# Side-chain replacements in a minibinder against a tyrosine recombinase

The starting design was a 92-residue minibinder: MEEEFRNEAYKLLIEMLRAKKIVRKLEKQGNPSASELLKEITYLIKHLKPLKKFDFEKSDKEEIIRAIKRLDKIKEEFKKLKKQLEELRKEQ

Its target was a tyrosine-type recombinase/integrase from Actinomycetes, possibly a single domain of it: MVGHLLNAEATFSSATGDWHGDLRYRLLWSVLAETGMRLGEALALQHRDWMTGKASTATVKVTDRPHPHGLSAKTGRRTIHIGSRLDRLYGDYVWWLCDRGGDAAIDDWDSSYIFCNTRRGTMYAPLRPESAYAHLRSVKRRVHDLPKAMTPHWFRHTHASALLLSGIPLHVVSRRLGHQNIQTTIDTYGHVTEDAELEALANWRDVVAGWSNADGQ

Co-folded model of the target and the binder:
Amino acid sequence: MVGHLLNAEATFSSATGDWHGDLRYRLLWSVLAETGMRLGEALALQHRDWMTGKASTATVKVTDRPHPHGLSAKTGRRTIHIGSRLDRLYGDYVWWLCDRGGDAAIDDWDSSYIFCNTRRGTMYAPLRPESAYAHLRSVKRRVHDLPKAMTPHWFRHTHASALLLSGIPLHVVSRRLGHQNIQTTIDTYGHVTEDAELEALANWRDVVAGWSNADGQ
Amino acid sequence: MEEEFRNEAYKLLIEMLRAKKIVRKLEKQGNPSASELLKEITYLIKHLKPLKKFDFEKSDKEEIIRAIKRLDKIKEEFKKLKKQLEELRKEQ
């Protein structure tokens, strides 16, 4: 489902070693889906906020930096740990920008916005929220099996629900989403917690089995 | 190995882009050595770009060794450039 959206935006060809399509939007939806950040938080990201490759983990910093087009107000500063798949996609996106002349045209890489215009005349200006909403609406009309309720905020709810269902503790999810009060997470996702408990109990056997091996035996 | 190679190339590119900003600032301030460093960074980025597409699965052992040596050479040249850049900044 999310995979169909992402593949509609861009696909990698192992035969050519190139991405085909709009890698910018594939990365944007991947960031929302895999970090749970708000659209305004994602659109305010600058390249300096993405920290790659240290000790096999990568992070993205959500800052309180206002977006030039007025989307930010209720961001909670936080560092989000990300997996290698998302970090690799970002690396591919950096090359994708450079293939389009970004290495020559962008004077200050660190302070430039990750999500930017790619049209002549406004090249590398911060991506407008209206453009992201319009693009998502357009893709939803082309890809018929996407949820009709899919919005940028839908990715955040889906991410939180998936983490809770897989047994991730509420306070970890709350911190990742930038909720200042854990009660917000409870009120929004309380119905998921029973299913998450059942899933966690199913996984508990593996944890206990690991205890017999934890002392080096 | 291919993931580590591509990750190293990507990190090197980011460091070069950051260094390029500093060199451009020095050039705008009239430093004559900065113009040459800017040309060197541009040259290194140009030669780094083909390595992003290098496919270990479609290459023999000798081709892989040559690609790794090319990346290592670019890394060494950039290390020398960074030392030169630090010397220029100290003179400011």
């Amino acid at each position: 489902m999310v995979g169909h959206l992402l593949n509609a935006e861009a696909t990698f060809s192992s035969a050519t070693g190139d991405w085909h399509g709009d890698l910018r939007y594939r990365l944007l939806w991947s960031v929302l889906a895999e970090t749970g950040m708000r659209l305004g938080e994602a659109l305010a990201l600058q390249h300096r906020d993405w920290m790659t490759g240290k000790a096999s983990t990568a992070t993205v910093k959500v800052t309180d930096r206002p977006h030039p087009h007025g989307l930010s107000a209720k961001t909670g500063r936080r560092t989000i740990h990300i997996g290698s798949r998302l970090d690799r996609l970002y690396g591919d996106y950096v090359w994708w920008l450079c293939d389009r002349g970004g290495d020559a045209a962008i004077d200050d890489w660190d302070s430039s916005y990750i999500f930017c215009n790619t049209r002549r005349g406004t090249m590398y200006a911060p991506l407008r929220p209206e453009s992201a909403y319009a693009h998502l609406r357009s893709v939803k009309r082309r890809v018929h099996d996407l949820p009709k309720a899919m919005t940028p905020h839908w990715f955040r709810h889906t991410h939180a629900s998936a983490l809770l269902l897989s047994g991730i503790p509420l306070h970890v999810v709350s911190r990742r989403l930038g909720h200042q009060n854990i009660q917000t997470t409870i009120d929004t996702y309380g119905h998921v917690t029973e299913d998450a408990e059942l899933e966690a109990l199913a996984n508990w056997r593996d944890v206990v089995a690991g205890w017999s091996n934890a002392d080096g035996q | 190995m291919e993931e580590e190679f591509r990750n190293e190339a990507y990190k090197l590119l980011i460091e070069m882009l950051r260094a390029k900003k500093i060199v451009r600032k020095l050039e705008k301030q009239g430093n004559p050595s900065a113009s040459e460093l800017l040309k060197e960074i541009t040259y290194l980025i140009k030669h780094l770009k083909p390595l992003k597409k290098f496919d270990f699965e479609k290459s023999d052992k000798e081709e892989i060794i040559r690609a790794i040596k090319r990346l290592d050479k670019i890394k060494e040249e950039f290390k020398k450039l960074k030392k030169q850049l630090e010397e220029l900044r100290k003179e400011q």

All structures and binding outcomes here were computed, and none was measured.

The binder's first helix formed most of the interface. Its Tyr10, Leu13, Ile14 and Leu17 covered a target patch including Tyr90, Val94, Trp95, Cys98 and Trp109, while its Arg18, Lys21 and Arg24 made salt bridges with target Asp110, Asp108 and Asp107, respectively. From the second helix, Leu48, Lys49 and Lys52 gathered around target Trp95.

## Asn7Tyr and Glu57Ala

Binder Asn7, in the first helix, grazed target Gly53, while binder Glu57, in a loop, had no lasting contact. Against the starting design, this variant won on predicted affinity, and both replacements were kept.

Tyr7 lay against target Gly53 and Lys54, Ala57 stayed clear, and binder Ile14 lost target Val94. The ring probably covered the target loop better than the small amide, although neither replacement was tested alone.

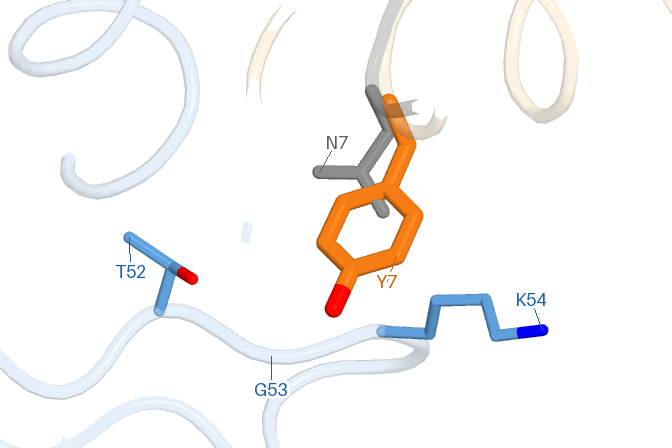
Asn7Tyr beside target Thr52, Gly53 and Lys54, with the old side chain gray, the new one orange and target residues blue. These views use one predicted model apiece and draw its polar contacts as dashes; some don't hold up in repeat predictions, and the text doesn't count them.

## Arg18Tyr and Lys52Gln

Binder Arg18 paired with target Asp110, and binder Lys52 lay across target Trp95 while pairing with Asp99. Judged against the best design so far, this variant's predicted hold was far looser, and it was dropped.

It could not be placed reliably on the target. Removing positive charges that faced aspartates was a plausible cause.

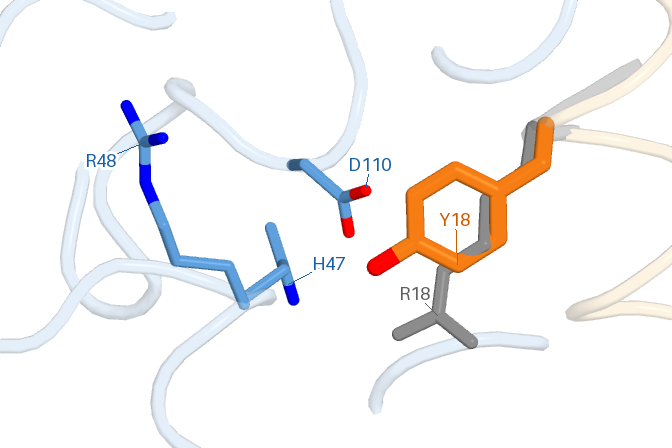
Arg18Tyr laid onto the earlier design's pose, with target His47, Arg48 and Asp110.

## Leu48Phe

Binder Leu48 rested against target Trp95. Under Leu48Phe, the modelled interface became much weaker, so leucine stayed.

No dependable binding arrangement emerged. Both side chains are hydrophobic, which suggested that the larger, rigid ring was a poor shape for the space beside the tryptophan.

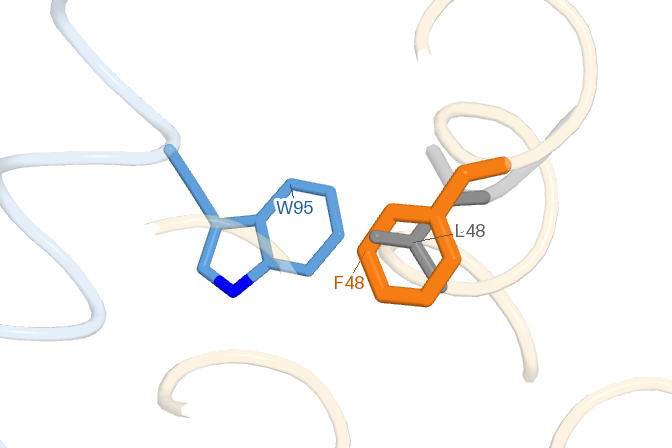
Leu48Phe beside target Trp95.

## Ala9Asp

Binder Ala9, in the first helix, only brushed target Trp95. Against the best design so far, Ala9Asp lost on predicted affinity and was discarded.

Asp9 met Trp95 and hydrogen-bonded to it. Despite some gains elsewhere, binder Lys20 and Arg24 lost their bonds to the backbone of target Asp103 and Ala104, and binder Lys49 traded target Asp103 for Asp99. Reaching the indole with so short a side chain may have pulled the binder out of line.

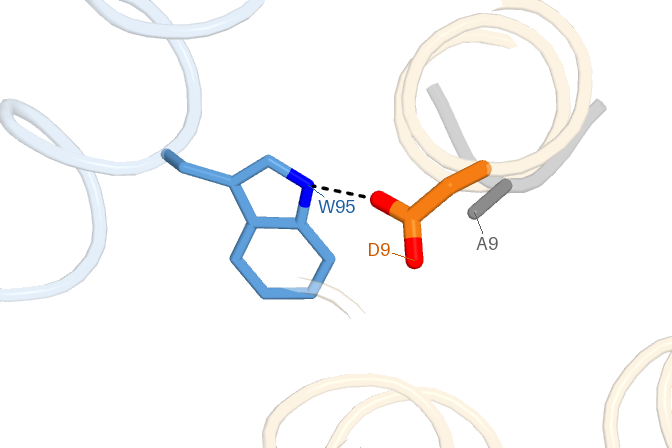
Ala9Asp beside target Trp95.

## Phe56Ser

Binder Phe56 sat in a loop without a regular target partner. With serine there, the predicted hold was about as firm as that of the best design so far, and the replacement was not kept.

Ser56 also stayed off the target, which probably explained why losing a ring mattered so little.

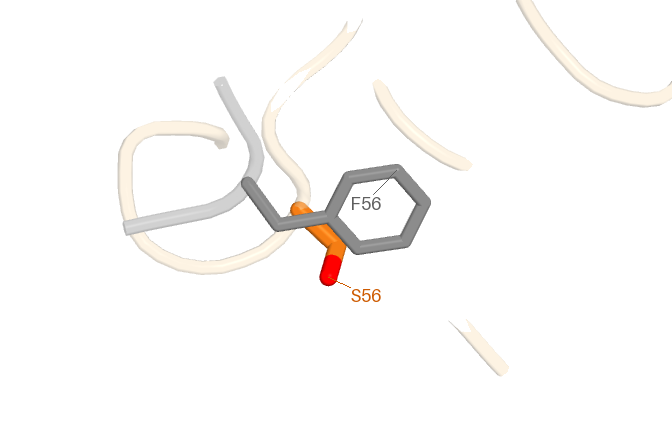
Phe56Ser, with no target residue close enough to be drawn.

## Ile45Phe and Lys58Tyr

Binder Ile45, in the second helix, skimmed target Asp103, and the binder's loop residue Lys58 skimmed target Ser14 and Ala15. Under these replacements, the modelled interface became weaker, and neither was retained.

Phe45 pressed against Asp103, while Tyr58 found no partner. Binder Leu13 lost target Cys98, and binder Lys20 and Arg24 lost bonds to the target backbone. A bulky ring against a carboxylate may have displaced these neighbors.

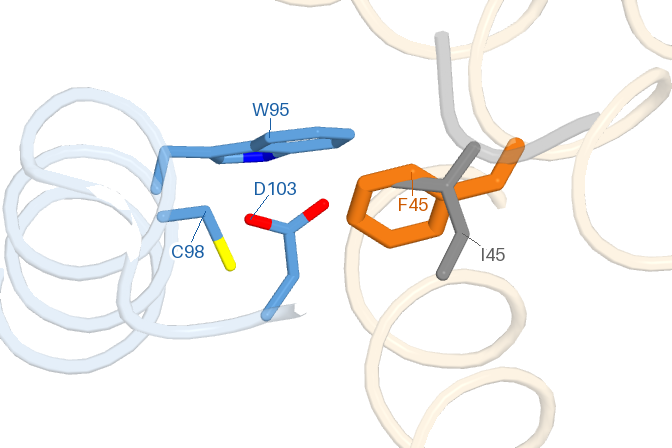
Ile45Phe with target Trp95, Cys98 and Asp103.

## Lys28Trp

Binder Lys28, late in the first helix, just reached target Asp107. Against the best design so far, Lys28Trp roughly tied on predicted affinity and was not adopted.

Trp28 made no persistent contact, though binder Glu4 settled against target Lys54. Position 28 seemed too peripheral for a large ring to help.

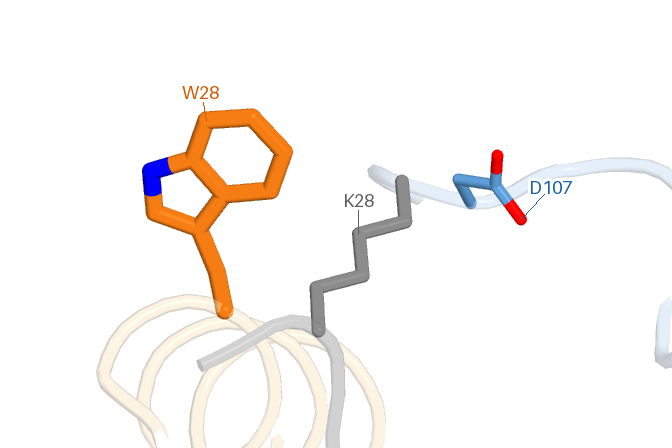
Lys28Trp near target Asp107.

## Arg18Pro and Lys53Gln

Binder Arg18 formed a salt bridge with target Asp110, as did second-helix Lys53 with target Asp18. Judged against the best design so far, the variant's expected hold was much looser, and it was rejected.

The binder shifted, putting Pro18 against target Trp109 and leaving Gln53 in faint contact with target Phe12 and Gly17. Binder Tyr10 and Ile14 gained contacts, while Leu13 and Leu17 lost some. Both salt bridges were gone, and proline may also have distorted the helix.

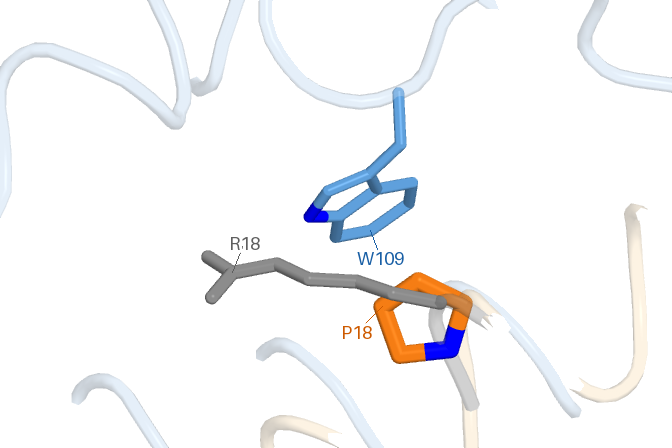
Arg18Pro with target Trp109, the old binder laid onto the new pose.

## Tyr7Met and Leu13Phe

Binder Tyr7 covered target Gly53 and Lys54, and binder Leu13 nestled among target Val94, Trp95 and Cys98. Under this pair, the predicted interface became far weaker, and both were dropped.

The binder had no trustworthy placement. Crowding at position 13 or loss of the ring at position 7 could have been responsible.

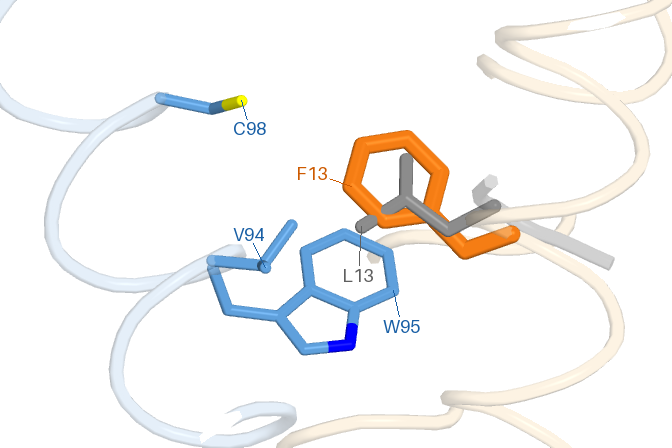
Leu13Phe among target Val94, Trp95 and Cys98.

## Glu4Tyr and Arg18Lys

In the binder's first helix, Glu4 paired with target Lys54 and Arg18 with target Asp110. Against the best design so far, the variant lost heavily on predicted affinity and was set aside.

Its position on the target was uncertain. Lysine keeps the charge but lacks arginine's reach and broad guanidinium group, which may have mattered, as may the loss of the acid at position 4.

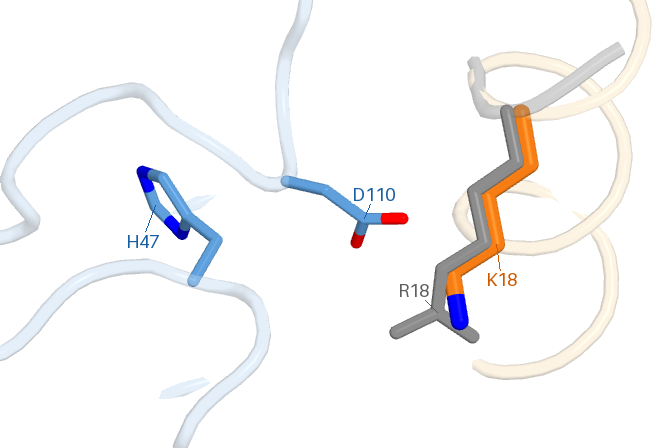
Arg18Lys with target His47 and Asp110.

## Glu8Asp and Lys21Arg

Binder Glu8 lightly touched target Lys54, and binder Lys21 paired with target Asp108. Judged against the best design so far, the variant's computed hold was neither clearly firmer nor looser, so it was not carried forward.

Asp8 formed a salt bridge with Lys54, while Arg21 kept the Asp108 bridge and also met target Asp107. Both replacements preserved charge, and the added contacts apparently brought little net benefit.

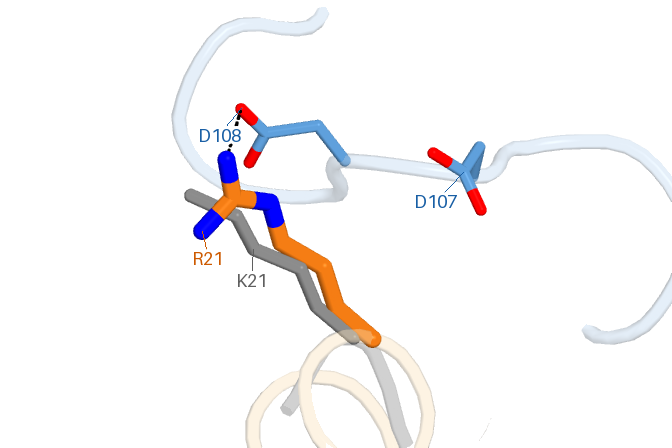
Lys21Arg with target Asp107 and Asp108.

## Glu8Met and Leu17Phe

Binder Glu8 lay at the fringe of target Lys54, whereas binder Leu17 sat against target Asp103 and Trp109. With both replaced, the modelled interface became much weaker, and the design was abandoned.

No convincing complex was obtained. Phenylalanine may have overfilled the leucine's site, but its effect could not be separated from the methionine's.

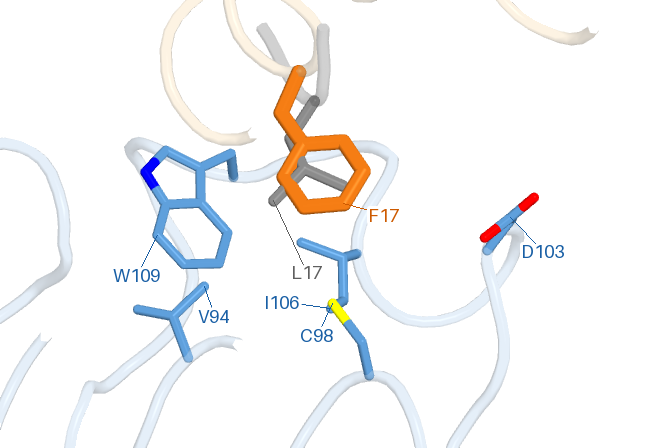
Leu17Phe with target Val94, Cys98, Asp103, Ile106 and Trp109.

## Lys20Asn and Arg24Met

Binder Lys20 hydrogen-bonded to the target backbone at Asp103. Binder Arg24 did so at Ala104 and Ile106 and also paired with target Asp107. Against the best design so far, the variant lost by a wide margin on predicted affinity and was discarded.

Its placement was unreliable. Asparagine was probably too short to stand in for lysine, and methionine offered neither charge nor a hydrogen-bond donor.

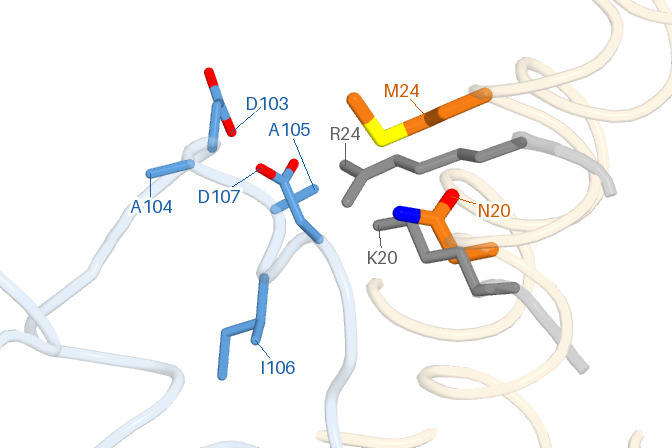
Arg24Met and Lys20Asn with target Asp103, Ala104, Ala105, Ile106 and Asp107.

## Tyr7His and Lys20Asp

Binder Tyr7 lay over target Gly53 and Lys54, and binder Lys20 bonded to the backbone of target Asp103. The variant's predicted hold was far looser than that of the best design so far, which stayed unchanged.

Its contacts could not be read with confidence. The acidic target surface may have repelled Asp20, and the smaller ring at position 7 may have added to the loss.

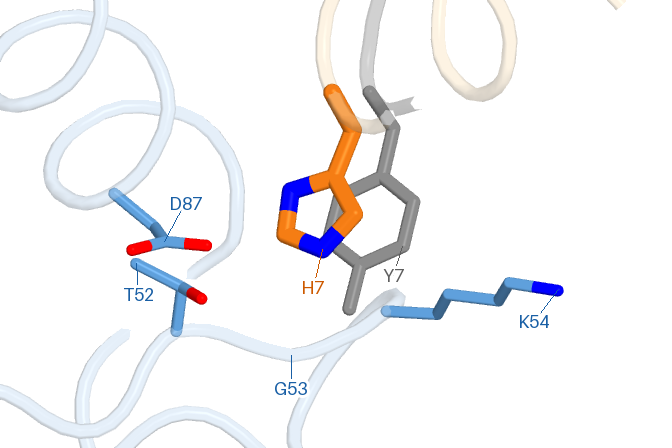
Tyr7His with target Thr52, Gly53, Lys54 and Asp87.

## Ala9Leu and Lys49Arg

Binder Ala9 grazed target Trp95. Binder Lys49 lay on that ring, bonded to the backbone of target Cys98 and paired with target Asp103. Under these replacements, the modelled interface became stronger, and both were carried forward.

Leu9 still only grazed Trp95. Arg49 stayed on the ring but now formed salt bridges with target Asp18 and Asp99. A guanidinium spanning these acids was a plausible source of the gain, though it was not tested alone.

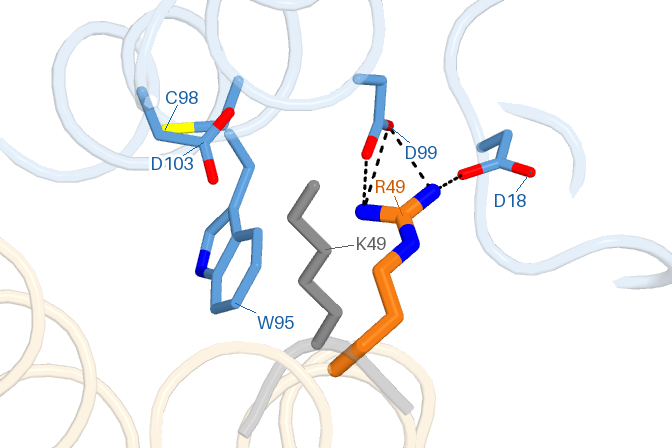
Lys49Arg with target Asp18, Trp95, Cys98, Asp99 and Asp103.

## Arg18His

Binder Arg18 still lay against target Asp110 in a salt bridge. Against the best design so far, Arg18His lost badly on predicted affinity, so arginine remained.

His18 made only a hydrogen bond to Asp110, and new salt bridges from binder Lys21 to target Asp110 and from binder Lys28 to target Asp107 did not compensate. This lone replacement isolated position 18 and suggested a need for arginine's charge and reach.

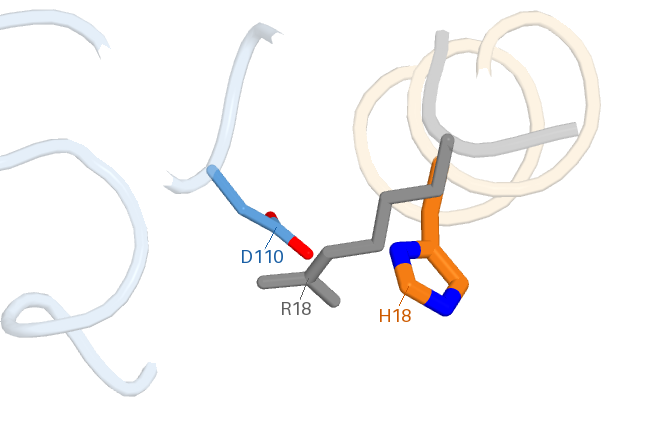
Arg18His beside target Asp110.

## Leu9Glu

Binder Leu9 had only glancing contact with target Trp95. Judged against the best design so far, the Leu9Glu variant's predicted hold was firmer, and it was kept.

Glu9 rested on Trp95 and hydrogen-bonded to it, while binder Ile14 regained target Val94 and binder Arg24 settled against target Asp107. Aspartate had made the same bond in an earlier background yet fared poorly. Glutamate's extra methylene probably let it reach the indole without disturbing other contacts.

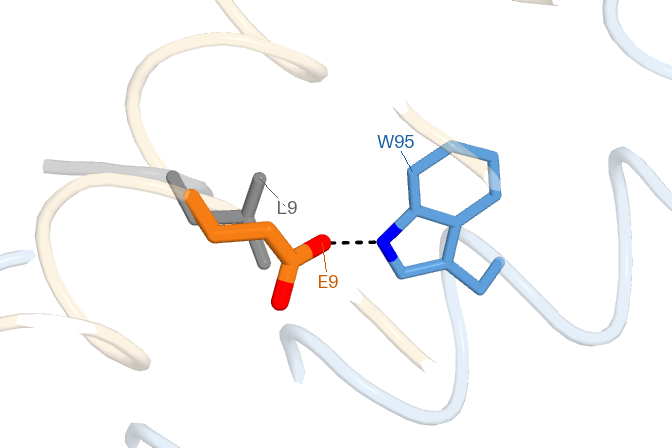
Leu9Glu beside target Trp95.

## Arg24Lys and Phe56Ser

Binder Arg24 engaged target Asp107 and the backbone of Ala104 and Ile106, while binder Phe56 remained off the interface. Under this pair, the predicted interface became far weaker, and neither was kept.

Lys24 retained Asp107 and Ala104 but lost Ile106, and Ser56 made no stable contact. Binder Tyr10 exchanged target Thr52 and Asp87 for Asp92. Since Phe56Ser alone had been about neutral, the likelier cause was that lysine could not match arginine's spread of hydrogen bonds.

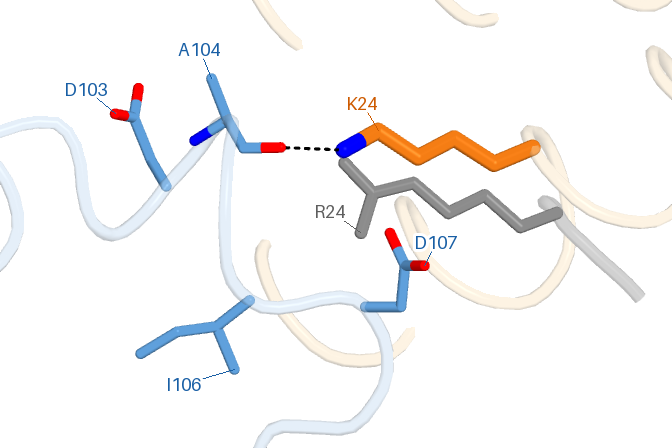
Arg24Lys with target Asp103, Ala104, Ile106 and Asp107.

## The final design

The best design overall came from the Leu9Glu step: MEEEFRYEEYKLLIEMLRAKKIVRKLEKQGNPSASELLKEITYLIKHLRPLKKFDFAKSDKEEIIRAIKRLDKIKEEFKKLKKQLEELRKEQ

It differed from the start by Asn7Tyr, Ala9Glu, Lys49Arg and Glu57Ala. Its predicted binding was far better, and its interface was modelled with confidence.

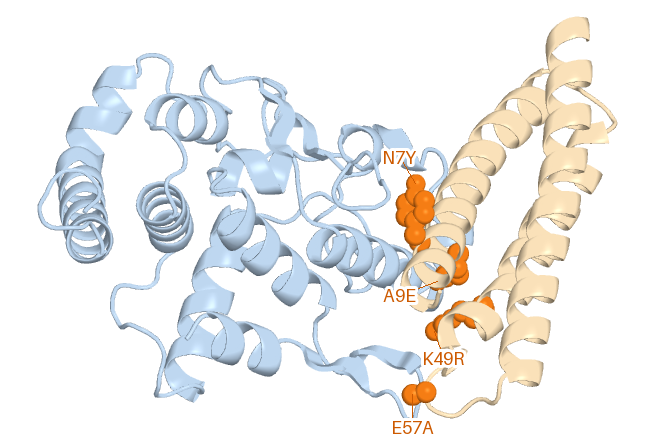
The final complex, with the target pale blue, the binder pale orange and side chains that differ from the start as orange spheres.

## What this target wants from a binder

The predictions favored a first helix with Tyr10, Leu13, Ile14 and Leu17 on the target's hydrophobic patch, followed by Arg18, Lys20, Lys21 and Arg24 along the acidic stretch from target Asp103 to Asp110. Arginine appeared specifically preferred at binder position 18 and probably at 24, whereas 21 accepted either lysine or arginine.

Around target Trp95, they favored leucine at binder position 48, a long hydrogen-bond acceptor such as glutamate at 9, and probably arginine at 49. Tyrosine at 7 seemed to suit the target loop around Gly53. Binder positions 28 and 56 were indifferent to the replacements tried.

The predictions argued against aspartate at binder position 9, phenylalanine at 48 and giving up Arg18. Phenylalanine at 13, 17 or 45 and loss of positive charge at 20 or 24 also looked unfavorable, though that evidence came only from paired replacements.